# Minibinder mutations against a Clonostachys C2H2-type domain-containing protein

The target was a C2H2-type domain-containing protein from Clonostachys.

Target sequence: MGPPTHRSARQIHRQHQKPLQHKKPPARPQKRAKETPYFAVFEPFQIIYCQSCKDLVPTSSIAIGIHLQGPCYSMPPGPKLDKAALQARALLTTTEDDRNMIRRRGELNKLAAGADMILPEVSWLRPAVNGYFCLLCGQPRRNRVVLREHMRRVHDGENDMWGTTLVQSFRNAGADWLTFRVRRRG

Starting binder sequence: MPLSPFLQYAARLLREAKELIEASKGNRFKRENYIYLYDFLKYEAFRYMRVKEGVEDEEEKRRIIFGD

All structures and binding outcomes described here were computed predictions, and none was measured.

## The target helix around Ile66 and its neighbouring loops

The predicted binding outcome for p.Phe6Leu, compared with the parent (here the starting binder), was a large loss. Phe6, in the binder's first helix, had rested against target Ile66, Gln69 and Gly70, whereas the candidate could not be placed reliably. Leucine is also hydrophobic, so the size or flat shape of the ring probably mattered.

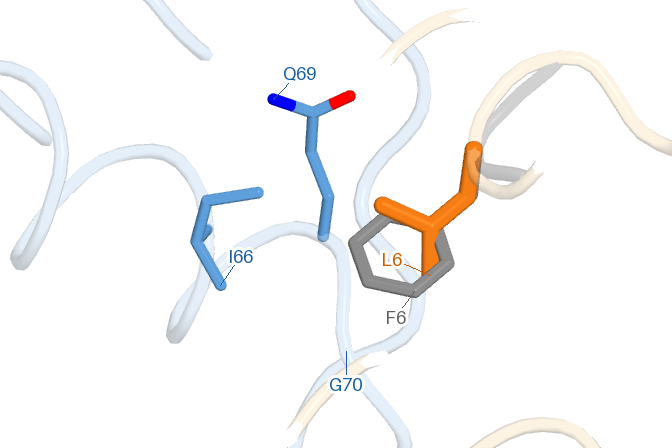
p.Phe6Leu overlaid on the parent's pose near Ile66, Gln69 and Gly70, with the old side chain gray, the new one orange and target residues blue. Throughout, dashed lines are the polar contacts of just the one model drawn; the description keeps to bonds found in a majority of the models.

In this binder, p.Leu41Met with p.Tyr48Arg sharply reduced predicted binding. In the second helix, Leu41 had touched target Ile66, and Tyr48 had covered target Gly70 and Pro71. No dependable pose remained. Aromatic rings stack well on proline, which arginine may have imitated poorly, but the more flexible methionine could also have contributed.

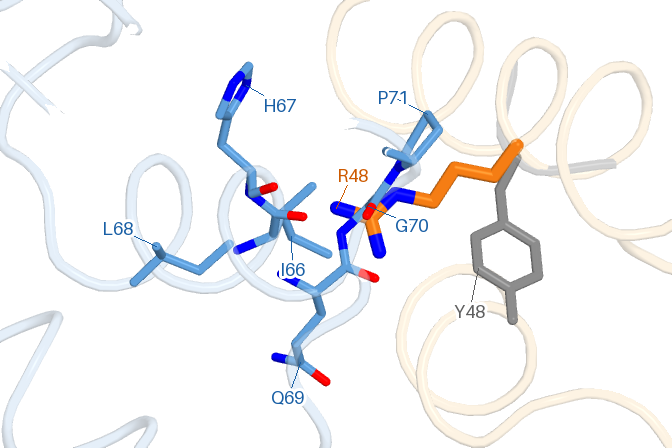
p.Tyr48Arg overlaid on the parent's pose beside target Gly70 and Pro71.

The predicted change in binding for p.Leu13Phe with p.Tyr43Glu was a decrease. In the first helix, Phe13 kept the leucine's contact with target Ile62 but lost Ile66. In the second, Glu43 kept the tyrosine's contact with target Ala173 but lost Gly174. Binder Tyr34 also left target Arg99. Either a poorly fitting ring or a charge beside those small loop residues could have been responsible.

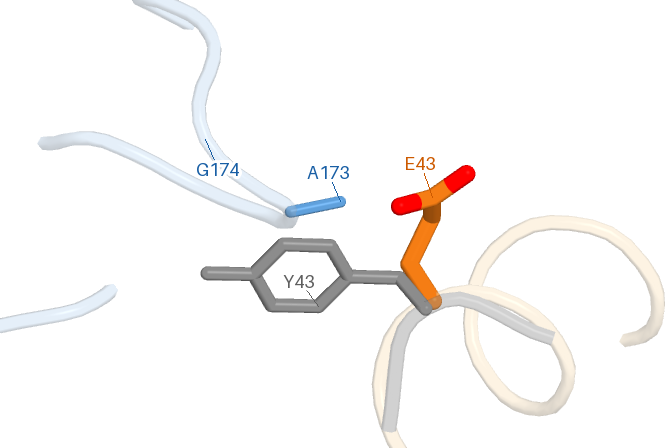
p.Tyr43Glu beside target Ala173 and Gly174.

With p.Phe6Ala, predicted binding deteriorated greatly versus the parent, and the complex became uncertain. A methyl group could hardly span target Ile66, Gln69 and Gly70, which supported the idea that this position needed a broad side chain.

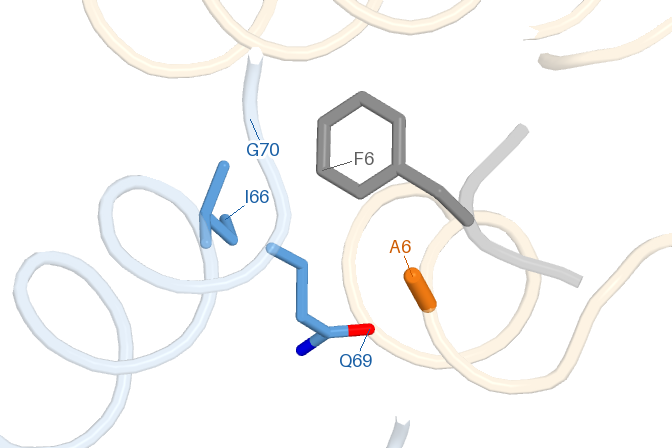
p.Phe6Ala near target Ile66, Gln69 and Gly70.

Predicted affinity following p.Phe6Leu with p.Glu44Lys turned out far lower, with no trustworthy pose. Glu44, in the binder's second helix, had lain against target Ile66 as Phe6 had. Because p.Phe6Leu was so damaging alone, the effect of the charge reversal could not be read.

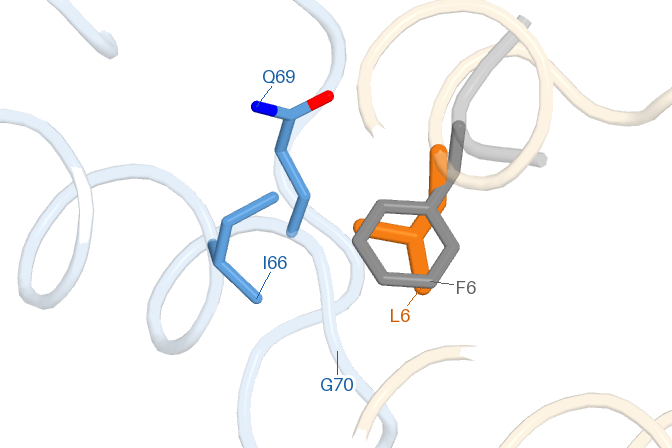
p.Phe6Leu near target Ile66, Gln69 and Gly70.

The computed outcome for p.Phe40Lys with p.Tyr43His, against the parent, was a loss. Phe40, in the second helix, had nestled against target Ala63, Ile66 and Asn172. Lys40 kept Ile66, reached Ala173 and hydrogen-bonded to Asn172, but gave up Ala63. His43 preserved the tyrosine's contacts with target Ala173 and Gly174.

Elsewhere, binder Tyr36 gained target Pro58, while binder Phe6 and Tyr9 slipped off target Ile66 and binder Tyr34 off target Arg99. The new hydrogen bond perhaps failed to repay the lost hydrophobic packing, though neither mutation was tested alone.

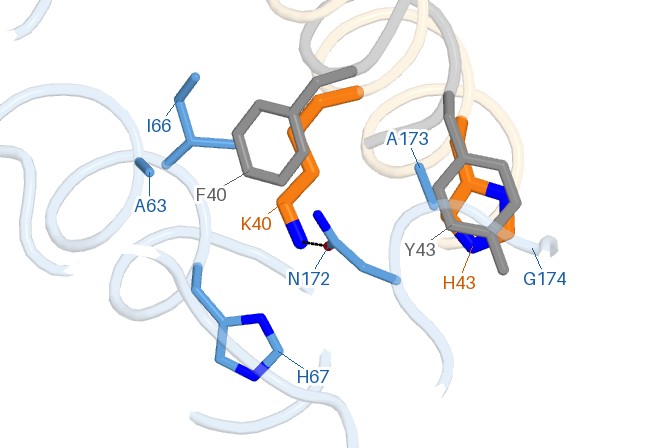
p.Phe40Lys and p.Tyr43His among target Ala63, Ile66, Asn172, Ala173 and Gly174.

In this binder, p.Lys52Ser reduced modelled binding severely and left its placement unresolved. Lys52, in the second helix, had laid its chain along target Pro71 and hydrogen-bonded to target Ser74. Serine can form hydrogen bonds too, but was probably too short to do either job.

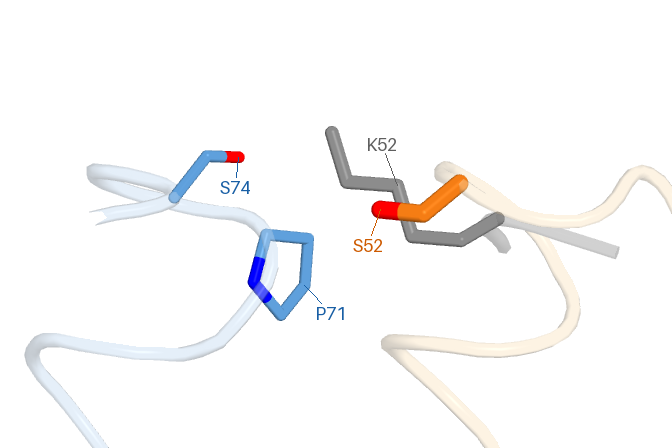
p.Lys52Ser beside target Pro71 and Ser74.

## The surface near target Ile62

The predicted change in binding for p.Leu37Ile was negligible, and the parent was retained. Leu37, in the second helix, had sat against target Ile62, while isoleucine only grazed Ser60 and Ile62. Binder Asn33 lost its hydrogen bond to the backbone of target Arg99, and binder Tyr34 lost its contact with that residue. These losses did not explain the neutral result.

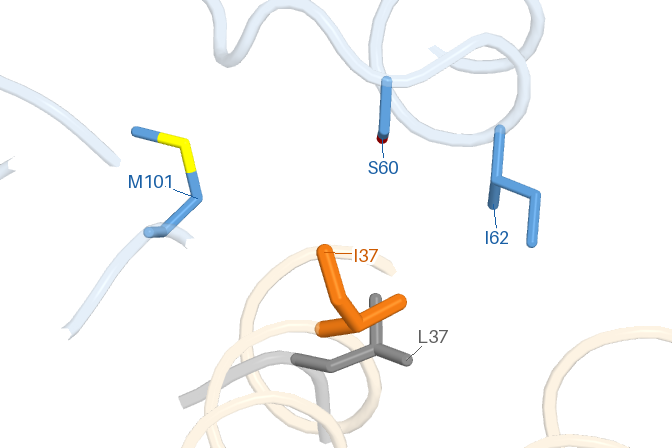
p.Leu37Ile near target Ser60, Ile62 and Met101.

## Target Gln69 and the Pro71 loop

With p.Phe6Leu and p.Lys52Arg, predicted binding fell steeply versus the parent, and no credible pose emerged. Arginine retained the length and charge that lysine had brought to target Pro71 and Ser74, but the known cost of removing the Phe6 ring masked whether it was a workable substitute.

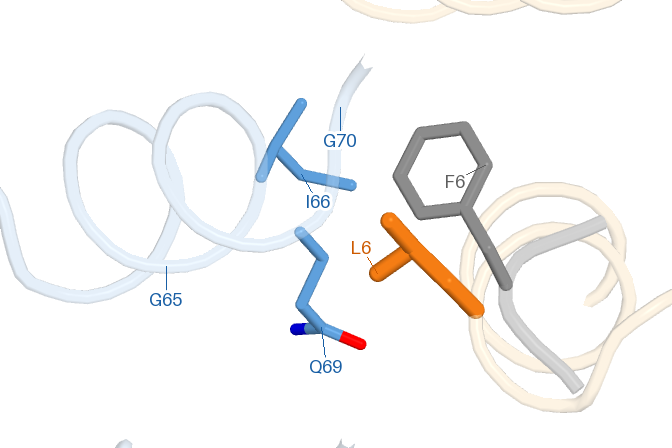
p.Phe6Leu overlaid on the parent's pose near target Ile66, Gln69 and Gly70.

Computed affinity following p.Tyr9Asp with p.Glu44Ser turned out much lower, and the binder's position was uncertain. Tyr9, in the first helix, had leaned on target Ile66 and Gln69, and Glu44 on Ile66. Both replacements were shorter and polar, so either may have uncovered that hydrophobic target residue.

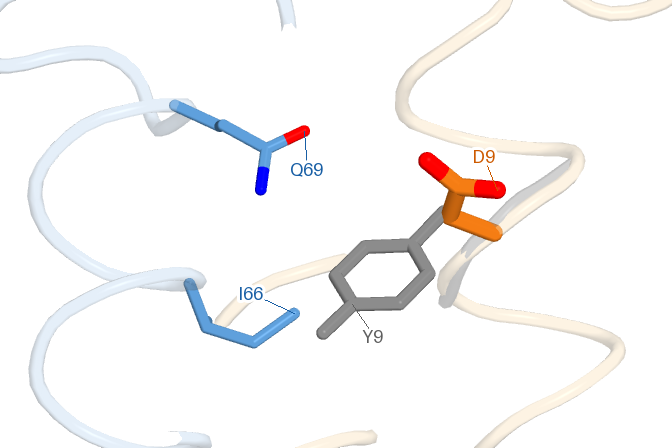
p.Tyr9Asp overlaid on the parent's pose near target Ile66 and Gln69.

The predicted outcome for p.Val51Ile, compared with the parent, was a gain. This second-helix position touched target Pro71 before and after, and the extra carbon plausibly fitted the proline ring more snugly. Binder Tyr36 also gained contact with target Pro58, and binder Glu44 formed a hydrogen bond to target His67. This candidate became the parent.

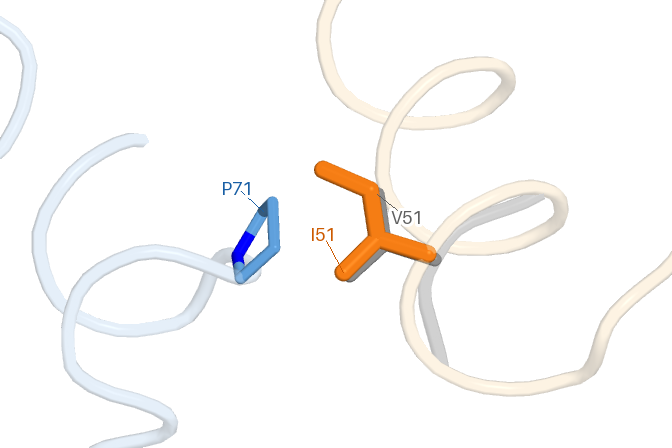
p.Val51Ile beside target Pro71.

## The Arg99 loop and the binder's first helix

In this binder, p.Ala10Val with p.Lys30Leu boosted predicted binding. Position 10, in the first helix, only brushed target Ile66 with either side chain. Lys30, in the second, had made no lasting target contact, whereas Leu30 settled against target Arg99. Leucine could have suited the arginine's hydrocarbon stem while removing a like charge, though the credit could not be divided between the mutations.

The hydrogen bond from binder Glu44 to target His67 disappeared, suggesting that it was dispensable. Both mutations joined Ile51 in the new parent.

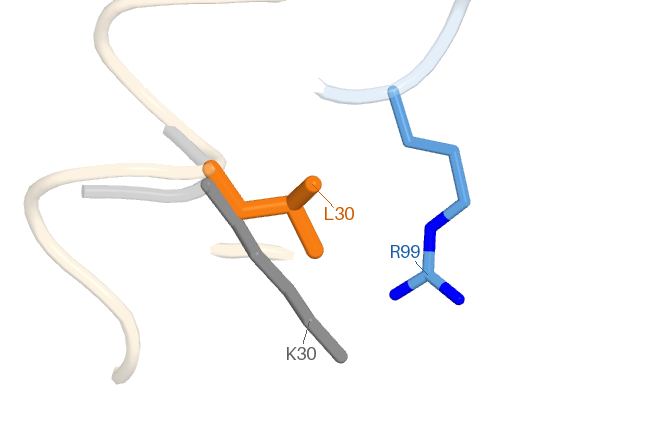
p.Lys30Leu beside target Arg99.

The predicted change in binding for p.Leu13Lys with p.Leu30Ala was a large decrease. Leu13 by now only skimmed target Ile66, and lysine made no stable contact. Ala30 no longer reached target Arg99. Packing was also lost between binder Asn33, Tyr36 and Leu37 and target Asn100, Ile102 and Met101, respectively. The shorter side chain may have loosened the hold on this loop, or Lys13 may have disturbed the binder's own helix packing.

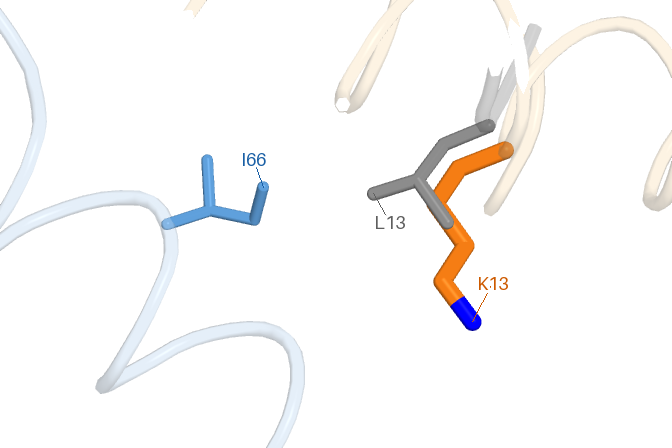
p.Leu13Lys near target Ile66.

With p.Phe6Met and p.Glu32Asp, modelled binding deteriorated markedly versus the parent. Met6 kept target Gln69 but lost Ile66 and Gly70, while position 32, in the second helix, stayed in only glancing contact with target Ile102. Binder Val10 closed on target Ile66, but binder Leu30 and Leu37 left target Arg99 and Met101. The missing ring was the likelier cause, given the earlier single mutations at position 6.

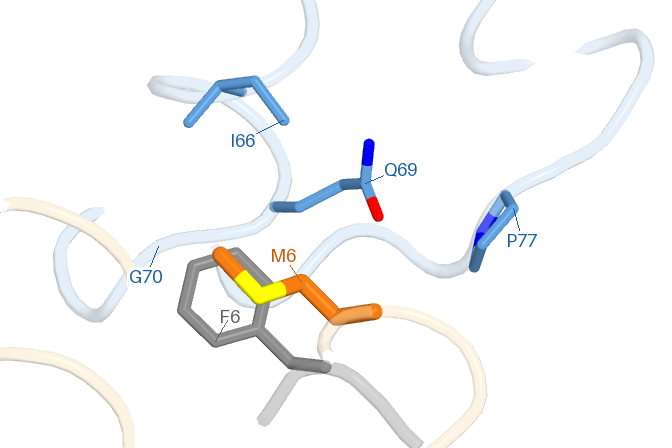
p.Phe6Met near target Ile66, Gln69, Gly70 and Pro77.

## The surface from Ile66 to Pro71

Predicted affinity following p.Phe6Arg with p.Tyr43Met turned out far lower, without a reliable complex. The mutations removed the rings that had covered target Ile66, Gln69 and Gly70 and target Ala173 and Gly174. A charged arginine probably suited the Ile66 surface poorly, but methionine's share was unknown.

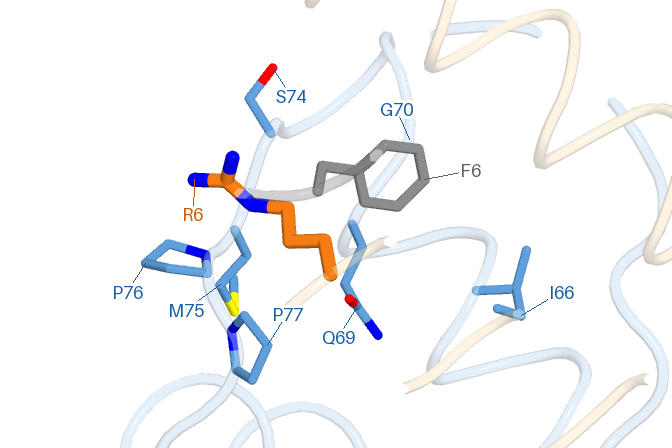
p.Phe6Arg near target Ile66, Gln69, Gly70 and Ser74 to Pro77.

The computed outcome for p.Tyr48Pro, against the parent, was a large loss, and the pose could not be trusted. The ring that had covered target Gly70 and Pro71 was gone. Proline also lacks the backbone hydrogen that a helix needs, so lost packing and a distorted second helix were both plausible causes.

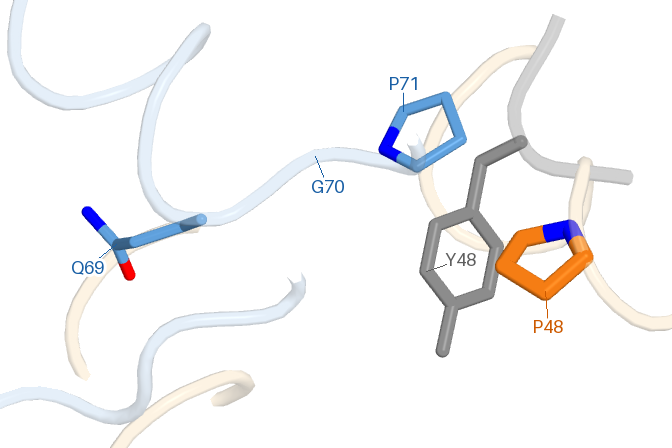
p.Tyr48Pro overlaid on the parent's pose near target Gln69, Gly70 and Pro71.

In this binder, p.Leu13Tyr with p.Glu44Lys greatly reduced predicted binding, leaving no convincing pose. Leu13 had lightly touched target Ile66, and Glu44 had pressed against it. Crowding by tyrosine or the reversed charge could have been responsible, and the parent stayed unchanged.

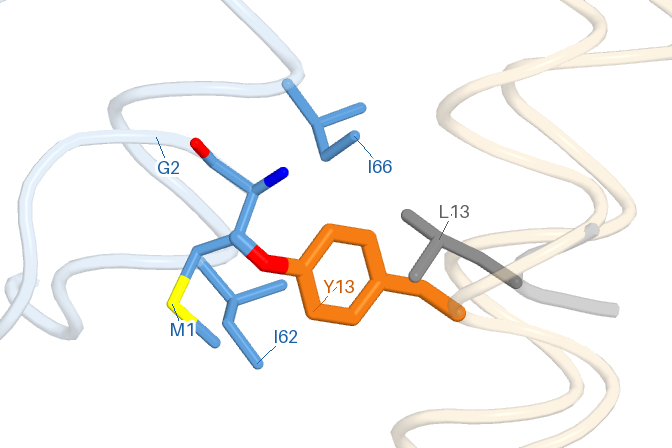
p.Leu13Tyr near target Ile62 and Ile66.

## What the predictions favored

The best design carried p.Ala10Val, p.Lys30Leu and p.Val51Ile. It was predicted to bind far better than the starting binder, with a confidently modelled interface.

Final binder sequence: MPLSPFLQYVARLLREAKELIEASKGNRFLRENYIYLYDFLKYEAFRYMRIKEGVEDEEEKRRIIFGD

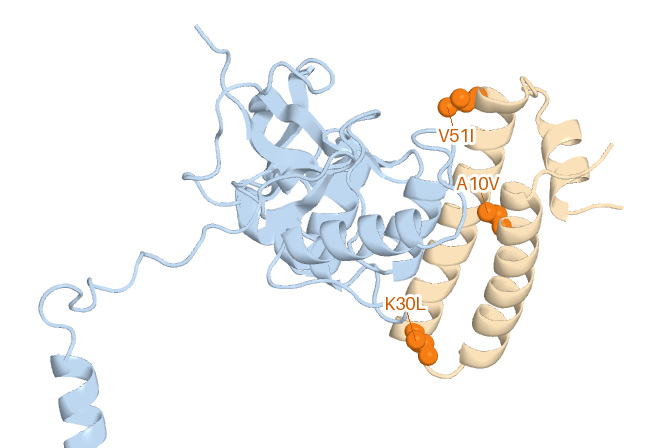
The final complex, with the target pale blue, the binder pale orange and the side chains that differ from the start as orange spheres.

The predictions favored broad, largely hydrophobic cover for target Ile66, supplied by binder Phe6, Tyr9, Phe40, Leu41 and the stem of Glu44. The evidence was clearest for the Phe6 ring, which even leucine could not replace. At the target's Pro71 loop, they favored the Tyr48 ring, the larger isoleucine at binder position 51, and a long hydrogen-bond donor, Lys52, that reached target Ser74. Binder Arg47 also lay against Pro71.

At the target's Arg99 loop, the favored design had hydrophobic Leu30 and Leu37, with Asn33 bonding to the target backbone. Binder Tyr36 met target Met101, Ile102, Asn172 and Trp177, and binder Tyr43 covered target Ala173 and Gly174. Asn33, Tyr36 and Arg47 were never mutated, so their importance was inferred from contacts alone.

The predictions argued against replacing Phe6, shortening Lys52 or putting proline at binder position 48. Less certainly, because the mutations came in pairs, they also disfavored replacing Leu13 or Glu44 and trading the other interface rings for charged side chains.